# An antibody Fv at the surface of ThiS

The starting design was a 240-residue antibody Fv modelled against a largely β-stranded face of ThiS, a thiamine biosynthesis protein from Actinomycetota. All structures and binding outcomes described here were computed rather than measured.

Target sequence: MQVIINGEARDVPPATTVADVVRSLTSAANGVAVAVNDQVVPRTGWADTAIGPDDRVDVLTAVQGG

Starting design, numbered sequentially along each chain: VH: QVQLQESGPGLVKPSETLSLTCTVSGGSIGSDAHLWGWIRQPPGKGLEWIGSIFESDFKVYNPSLKSRVTISVDTSKNQFSLKMNSMTAADTAVYYCARIKFLTPKSPGGGPQLFFDYWGQGTLVTVSS VL: QSALTQPPSVSGAPGQRVAISCTGSSAFIGGRDQVHWYQQLPRTAPKLLIYGSSKRPSGVPDRFSGSQSGTSASLVITGLQPEDEADYFCQSFAASNLRVVFGTGTKVTVL

Computed backbone of the complex, before any changes:
Amino acid sequence: MQVIINGEARDVPPATTVADVVRSLTSAANGVAVAVNDQVVPRTGWADTAIGPDDRVDVLTAVQGG
Amino acid sequence: QVQLQESGPGLVKPSETLSLTCTVSGGSIGSDAHLWGWIRQPPGKGLEWIGSIFESDFKVYNPSLKSRVTISVDTSKNQFSLKMNSMTAADTAVYYCARIKFLTPKSPGGGPQLFFDYWGQGTLVTVSS
Amino acid sequence: QSALTQPPSVSGAPGQRVAISCTGSSAFIGGRDQVHWYQQLPRTAPKLLIYGSSKRPSGVPDRFSGSQSGTSASLVITGLQPEDEADYFCQSFAASNLRVVFGTGTKVTVL
């Protein structure tokens, strides 16, 4: 299915969660904020929040690696 | 309706630490899934972003201030706070707290945006001996 | 040099149209819907006026409009009224380094 991650279209498997998306973008254990369709998703909800077709996911990492 | 109110001292001596608190009402920091930020404005000048926080572990600071700034959150009191050490006369300003919203453009090619949808009234902090 | 540049002042008579530019590098105004605008009435806090370059929050009159083209954004006030006399700031967010930047500010004077 196609989703928009950080402003760019990506194909992801069905039943992909916010936790899966975060894991694919960063290894940071802390300092990550996520929004789905302009709604921030708390860390405690990442594993239980599935993304759907054409969803917009933004992942911000406060620790800016080089 | 969300409202924000800054509190703290109006006068700080040079080299001391400023400590401000923003109290949120009409909403909850823990359940109102937004980011929170601090902005300042020297008298007669423009706006300068200080930093932003979400929960306890997402913190981003203006690089020009990062070495002296700490932002923290206390969800049990529905408050977030600013500490800024080594204050000088150049730090005299009105300090605002604000709520931050995400915006993602609907079409590909745009990155996420953050903007400030609710602001506190501001508190003047003067640095003087 | 500021990351977002605005004219220091603009003026107009009641009922006229004024426009305020906000110009930056592609790091700050490089994609679509990148610019937000705030109105600051004298001795008050800023208030969100336009977000996503062109969207109005509830309660903002339609005489305020915004647009973006290239690395420039514009705020337009039509039907200028005395209560529109204020400072106006643009703002963007550079997602690549997580920086929030404000424009230099524009004072609107109603003649």
């Amino acid at each position: 299915m196609q989703v928009i991650i950080n402003g760019e279209a990506r194909d992801v498997p069905p039943a992909t969660t916010v936790a899966d998306v975060v894991r694919s973008l960063t290894s940071a254990a802390n300092g990550v904020a996520v929004a789905v369709n302009d709604q921030v998703v708390p860390r405690t909800g990442w594993a239980d929040t599935a993304i759907g077709p054409d969803d917009r996911v933004d992942v911000l990492t406060a620790v800016q690696g080089g | 309706q969300v409202q924000l109110q800054e509190s703290g001292p109006g006068l700080v001596k040079p080299s001391e630490t400023l400590s401000l608190t923003c109290t949120v009402s009409g909403g909850s920091i823990g359940s109102d899934a937004h980011l929170w930020g601090w902005i300042r404005q020297p008298p007669g000048k423009g706006l300068e972003w200080i930093g932003s926080i979400f929960e306890s572990d997402f913190k981003v600071y203006n690089p020009s201030l990062k070495s002296r700034v700490t932002i923290s959150v206390d969800t049990s009191k529905n408050q977030f706070s600013l500490k800024m050490n080594s204050m000088t006369a150049a730090d005299t300003a009105v300090y605002y707290c604000a709520r931050i919203k995400f915006l993602t453009p609907k079409s590909p090619g745009g990155g996420p945006q953050l903007f400030f949808d609710y602001w506190g009234q501001g508190t003047l902090v003067t640095v003087s001996s | 040099q500021s990351a977002l540049t605005q004219p220091p002042s603009v003026s107009g008579a009641p009922g006229q149209r004024v426009a305020i530019s906000c110009t930056g590098s592609s790091a700050f105004i490089g994609g679509r819907d990148q610019v937000h605008w705030y109105q600051q009435l004298p001795r008050t806090a800023p208030k969100l006026l336009i977000y996503g370059s062109s969207k109005r929050p509830s309660g903002v009159p339609d005489r305020f409009s915004g647009s973006q083209s290239g690395t420039s954004a514009s705020l337009v006030i039509t039907g200028l009224q005395p209560e529109d006399e204020a400072d106006y700031f643009c703002q963007s967010f550079a997602a690549s380094n997580l920086r929030v930047v404000f424009g230099t500010g524009t004072k609107v004077t109603v003649l």

In CDR-H2, heavy-chain F58 lay across target G31–A33 and L60–A62, while heavy-chain F54 met target V40. In CDR-H3, heavy-chain F102 covered target A35, D58 and L60, and heavy-chain T104 hydrogen-bonded to target D38 and D58. Light-chain F93 and L98 also converged on target L60.

## CDR-H2 and CDR-L3

In the first step, when heavy-chain D57N and light-chain S96H were introduced, the predicted complex was weaker. The aspartate had touched target N30 and formed a backbone hydrogen bond with target G31, whereas the serine had no persistent partner. The variant could not be placed reliably on ThiS, so the cause remained open, and the starting design was kept.

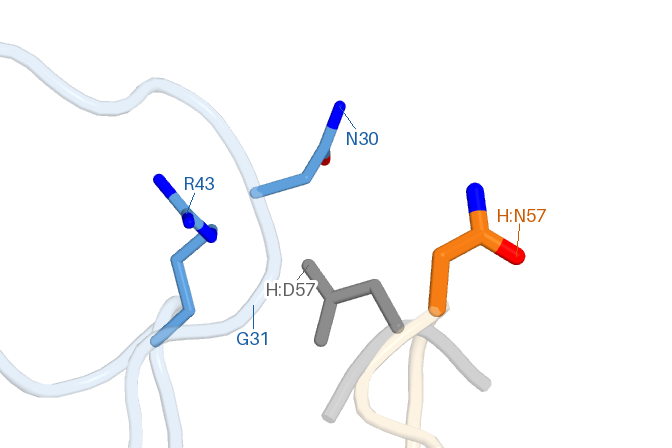
Heavy-chain D57N near target N30, G31 and R43, with the old side chain gray, the new one orange and target residues blue. Each close-up shows one of several predicted models, with close polar atoms joined by dashes; the text counts only contacts that most of the models share.

The next variant, heavy-chain E55V with light-chain S96F, was expected to bind far less tightly than the starting design. The glutamate had only grazed target P42 and R43, and no dependable binding geometry emerged afterwards. Placing hydrophobic groups at these peripheral polar sites may have been costly, but neither replacement was tested alone.

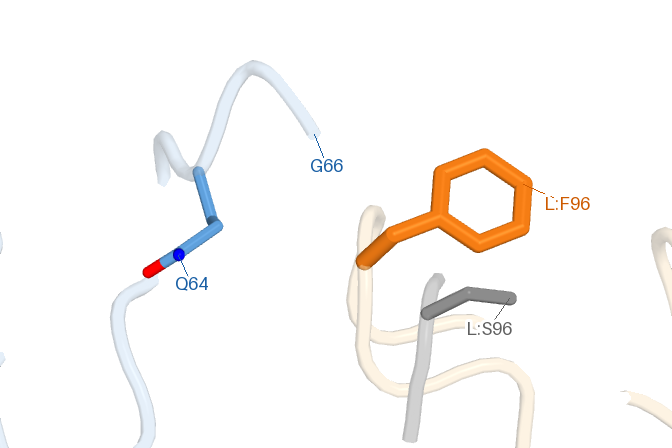
Light-chain S96F near target Q64 and G66.

## CDR-H3 and its neighbouring loops

With the starting design as the baseline, heavy-chain P112A with light-chain S96N raised predicted affinity. Alanine rested against target D58 as proline had, and asparagine, like serine, found no lasting contact. Elsewhere, heavy-chain F54 reached target A33 and heavy-chain T104 gained a hydrogen bond to target D38. Releasing the proline constraint may have let the loop settle, although the credit could not be divided. Both replacements were carried forward.

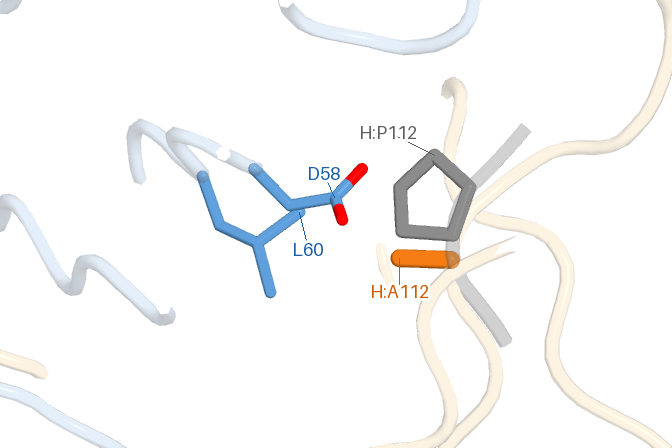
Heavy-chain P112A beside target D58 and L60.

Heavy-chain A33G with F102M was computed to be an affinity-reducing change from this new best design. Glycine exchanged alanine's packing against target V40 and P42 for a backbone hydrogen bond to V40. Methionine kept phenylalanine's contacts with target A35, V40 and L60, trading D38 for D58, while heavy-chain T104 lost its new hydrogen bond. Greater flexibility at either replaced site may have loosened the fit.

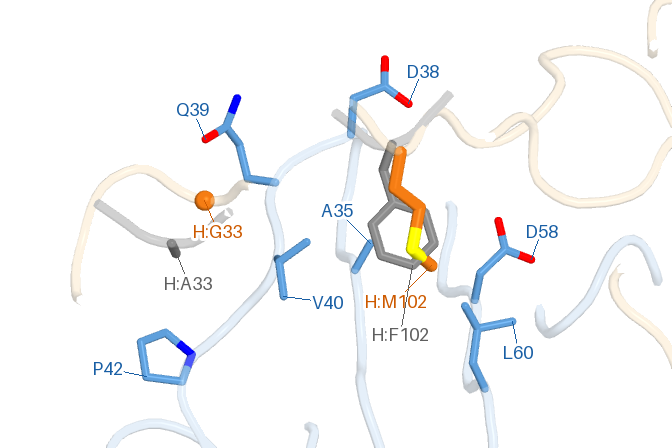
Heavy-chain F102M and A33G among target residues including A35, V40, P42 and L60.

Relative to the best design so far, heavy-chain G109A seemed in the model to disfavor complex formation. Glycine had brushed target G7, whereas alanine made no consistent contact. The loop may need a backbone conformation here that glycine adopts more easily.

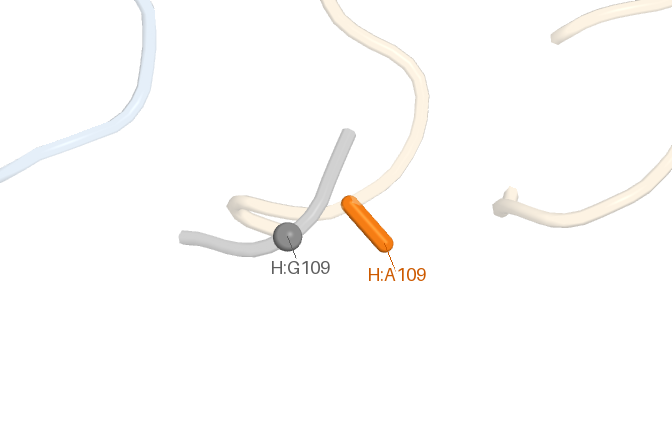
Heavy-chain G109A, with no target residue near enough to be drawn.

When heavy-chain F54W and D57L were introduced, the modelled complex was far weaker. The phenylalanine had fitted against target A33, V40 and P42, and the aspartate had by then added a salt bridge with target R43. Leucine cannot supply that charge, and tryptophan may have been too bulky, but without a reliable structure both explanations remained conjectural.

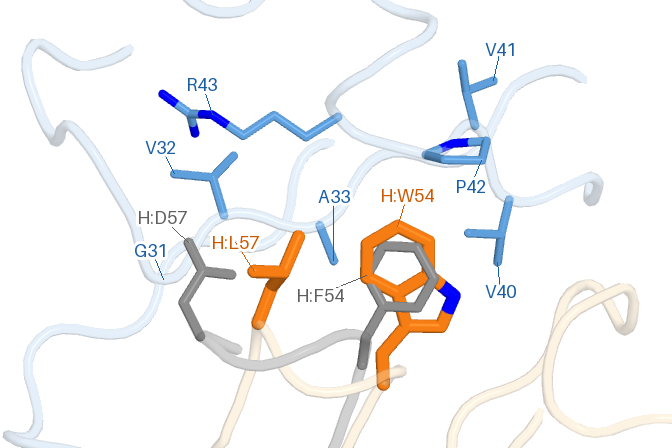
Heavy-chain F54W and D57L near target G31–A33 and V40–R43.

The heavy-chain S107K variant was predicted to bind more tightly than the best design so far, and was adopted. Serine had made no stable contact, and lysine only skimmed target I4, while heavy-chain F54 lost touch with target A33. These contacts did not explain the gain.

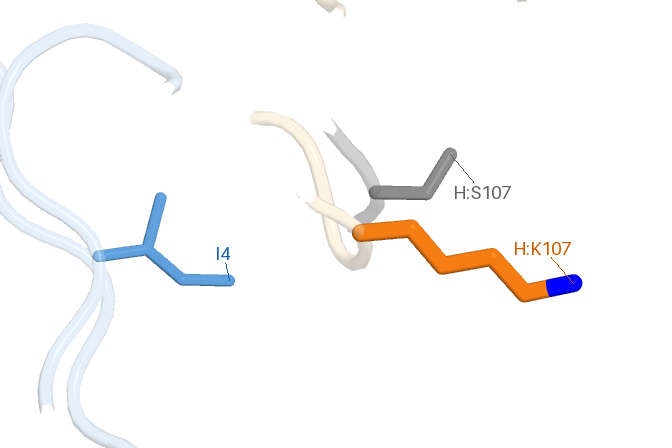
Heavy-chain S107K near target I4.

## Along the target strands

Against that new baseline, light-chain L98H lowered predicted affinity. Leucine had lain against target L60 and A62. Histidine kept the former contact and hydrogen-bonded to the backbone of target T61, but lost the latter. On this nonpolar patch, a hydrogen bond apparently did not repay the loss of aliphatic packing.

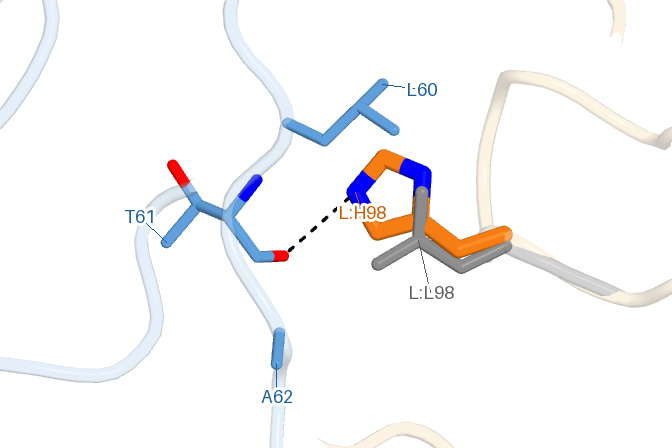
Light-chain L98H beside target L60, T61 and A62.

Heavy-chain T104N with K106W was a strongly affinity-reducing change in the predictions. Threonine had hydrogen-bonded to target D38 and R56 and nestled against R56 and D58, while lysine had also leaned on target R56. The variant gave no trustworthy arrangement on the target. Asparagine may have disrupted a network suited to the compact, branched threonine, though tryptophan could equally have been responsible.

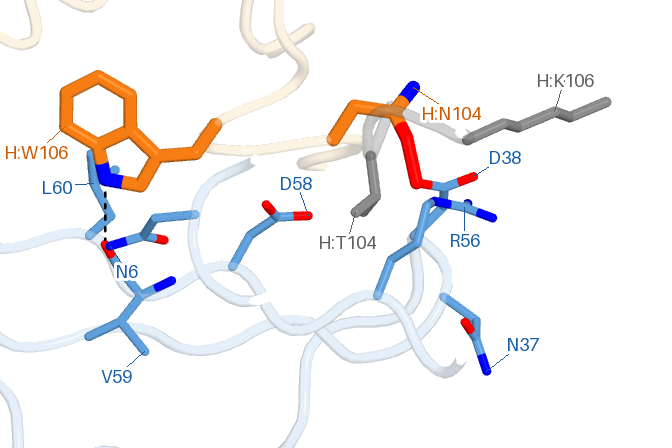
Heavy-chain T104N and K106W among target residues including D38, R56 and D58.

Relative to the best design so far, heavy-chain A33G alone was predicted to disfavor complex formation strongly. Alanine had packed against target V40, whereas glycine scarcely reached target Q39 and V40. Heavy-chain F102 also exchanged target V40 for D58, suggesting that even a methyl group helped to organize the packing around the valine.

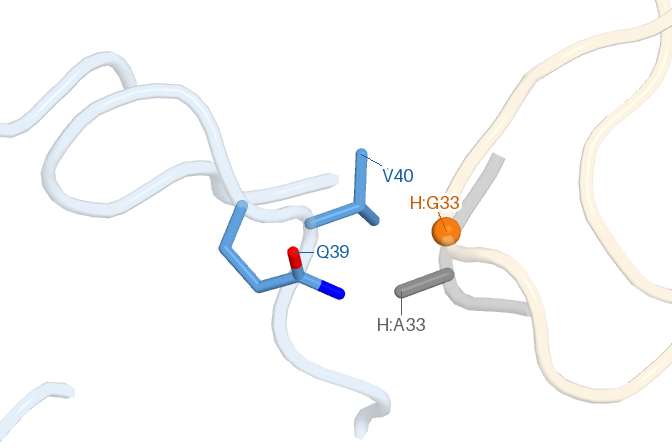
Heavy-chain A33G beside target Q39 and V40.

The heavy-chain E55D variant was expected to bind much less tightly than the best design so far. Glutamate now rested on target P42, but aspartate held no contact. Heavy-chain F102 also lost target D38 and V40, and heavy-chain A112 lost target D58, despite some new packing nearby. Since the charge was unchanged, side-chain reach probably mattered.

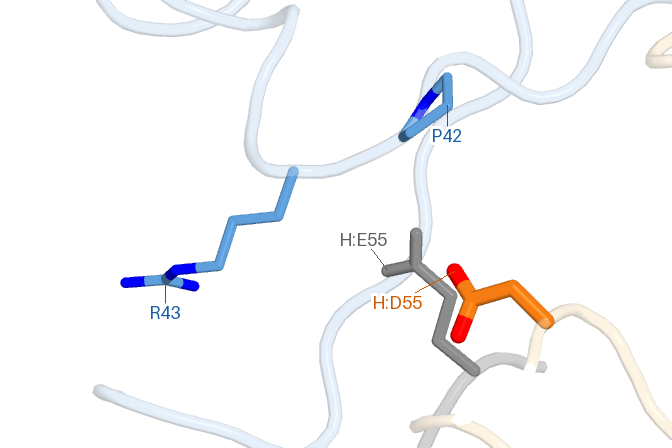
Heavy-chain E55D near target P42 and R43.

## CDR-H3 and the rim of the interface

With the best design so far as the baseline, heavy-chain G110R with A112P sharply lowered computed affinity. Arginine, like glycine, merely grazed target G7, and the restored proline touched target L60 as well as D58. The contacts offered little explanation, but both replacements restrict the backbone and may have stiffened the loop unfavorably.

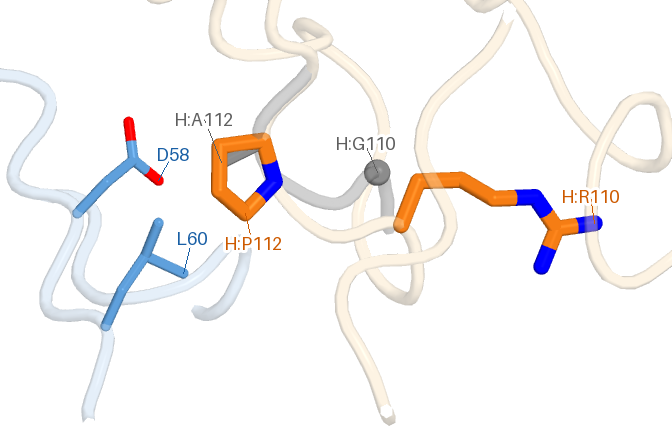
Heavy-chain A112P and G110R, shown with target D58 and L60.

When heavy-chain Y61W was introduced, the predicted complex was weaker. Neither aromatic residue engaged ThiS consistently. Heavy-chain K106 came close to the similarly charged target R56, but any effect was indirect and the cause stayed uncertain.

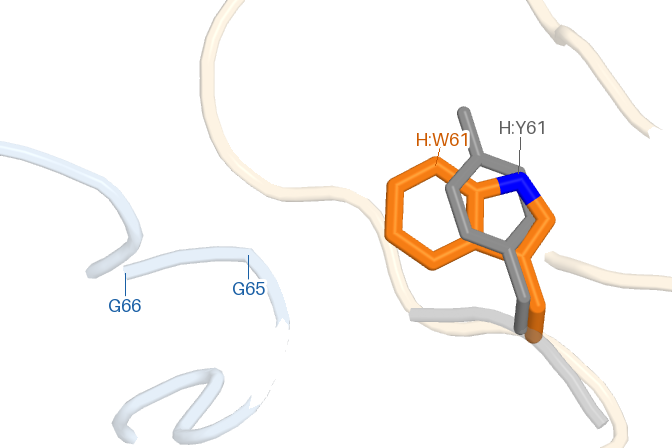
Heavy-chain Y61W near target G65 and G66.

The variant with heavy-chain P105A and K106R was expected to bind more tightly than the best design so far, and both replacements were kept. Proline's backbone had hydrogen-bonded to target R56, whereas alanine's bonded to target D58. Arginine preserved lysine's packing against target R56 despite their like charges. Heavy-chain T104 gained contact with target A35 and V36, and heavy-chain F102 traded target D38 for D58. Alanine's backbone NH, which proline lacks, may have helped, although this step did not isolate it.

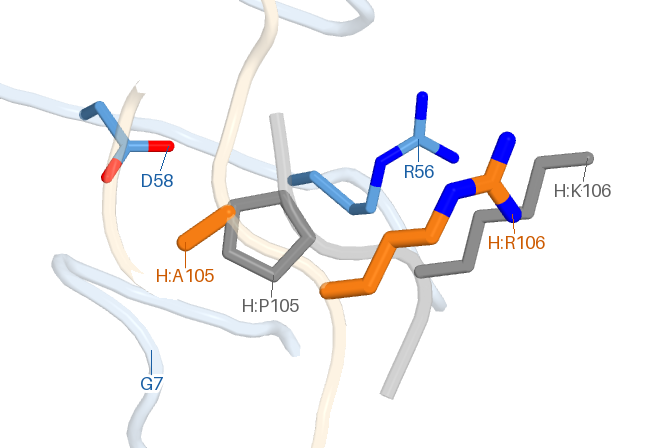
Heavy-chain P105A and K106R near target G7, R56 and D58.

Relative to that design, heavy-chain A105L with light-chain A95P appeared in the model to disfavor binding greatly. Leucine lost the backbone hydrogen bond to target D58 and only brushed target G7 and R56, while heavy-chain T104 lost its packing against target A35–N37. The light-chain position remained in marginal contact with target L60. The larger leucine may have displaced CDR-H3, but a cost from the proline could not be excluded.

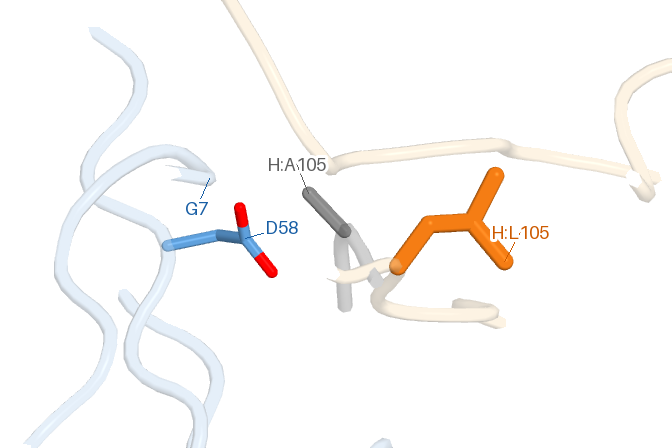
Heavy-chain A105L near target G7 and D58.

When heavy-chain A33L and K107S were introduced, the computed complex was tighter, and both were retained. Leucine met target P42 where alanine had met target V40, and the restored serine, like lysine, stayed peripheral, skimming target I4 and G7. Heavy-chain F102 gained target A33, heavy-chain L114 reached target L60, and heavy-chain A105 added a backbone hydrogen bond to target R56, although heavy-chain E55 lost its packing on target P42. Because lysine had earlier outperformed serine, leucine was the likelier source of the gain, but it was not tested alone.

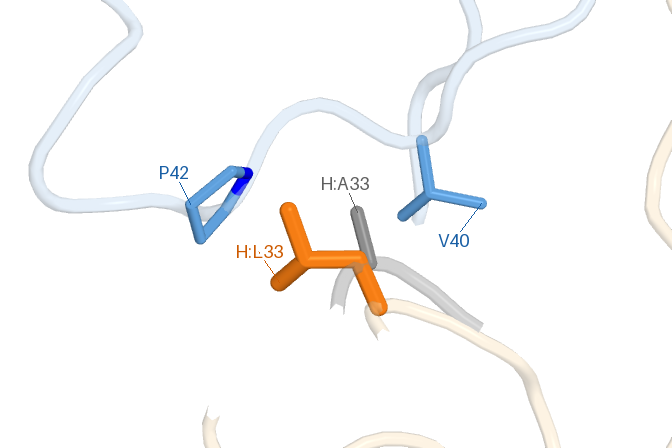
Heavy-chain A33L beside target V40 and P42.

## The whole interface

This step gave the best design overall, predicted to bind far more tightly than the start. It carried heavy-chain A33L, P105A, K106R and P112A, together with light-chain S96N.

Final design: VH: QVQLQESGPGLVKPSETLSLTCTVSGGSIGSDLHLWGWIRQPPGKGLEWIGSIFESDFKVYNPSLKSRVTISVDTSKNQFSLKMNSMTAADTAVYYCARIKFLTARSPGGGAQLFFDYWGQGTLVTVSS VL: QSALTQPPSVSGAPGQRVAISCTGSSAFIGGRDQVHWYQQLPRTAPKLLIYGSSKRPSGVPDRFSGSQSGTSASLVITGLQPEDEADYFCQSFAANNLRVVFGTGTKVTVL

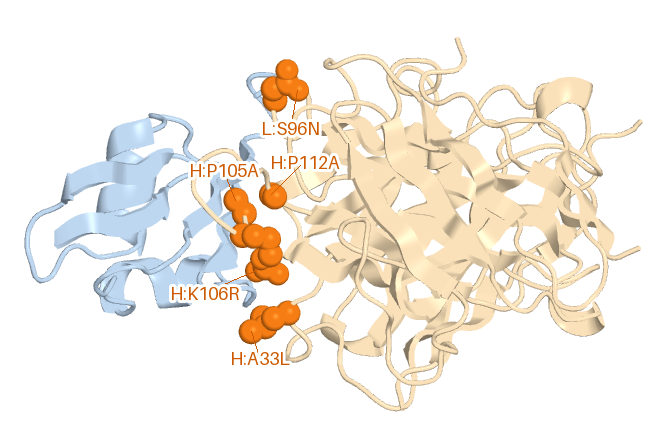
The whole final complex, with the target pale blue, the binder pale orange and side chains that differ from the start as orange spheres.

The predictions favored nonpolar cover for two patches of ThiS: target V40 and P42, met by heavy-chain L33 and F54, and target L60 and A62, met by heavy-chain F58 and light-chain F93 and L98. Aromatic heavy-chain F102 spanned both. The favored polar contacts paired acidic heavy-chain D57 with target R43 and basic heavy-chain R106 with target D38, while compact heavy-chain T104 and A105 hydrogen-bonded among target D38, R56 and D58.

Single replacements argued against removing the side chain at heavy-chain position 33, shortening heavy-chain E55, enlarging heavy-chain G109 or Y61, or substituting histidine for light-chain L98. More tentatively, paired replacements favored keeping heavy-chain D57, T104 and G110, and choosing alanine over proline at heavy-chain positions 105 and 112.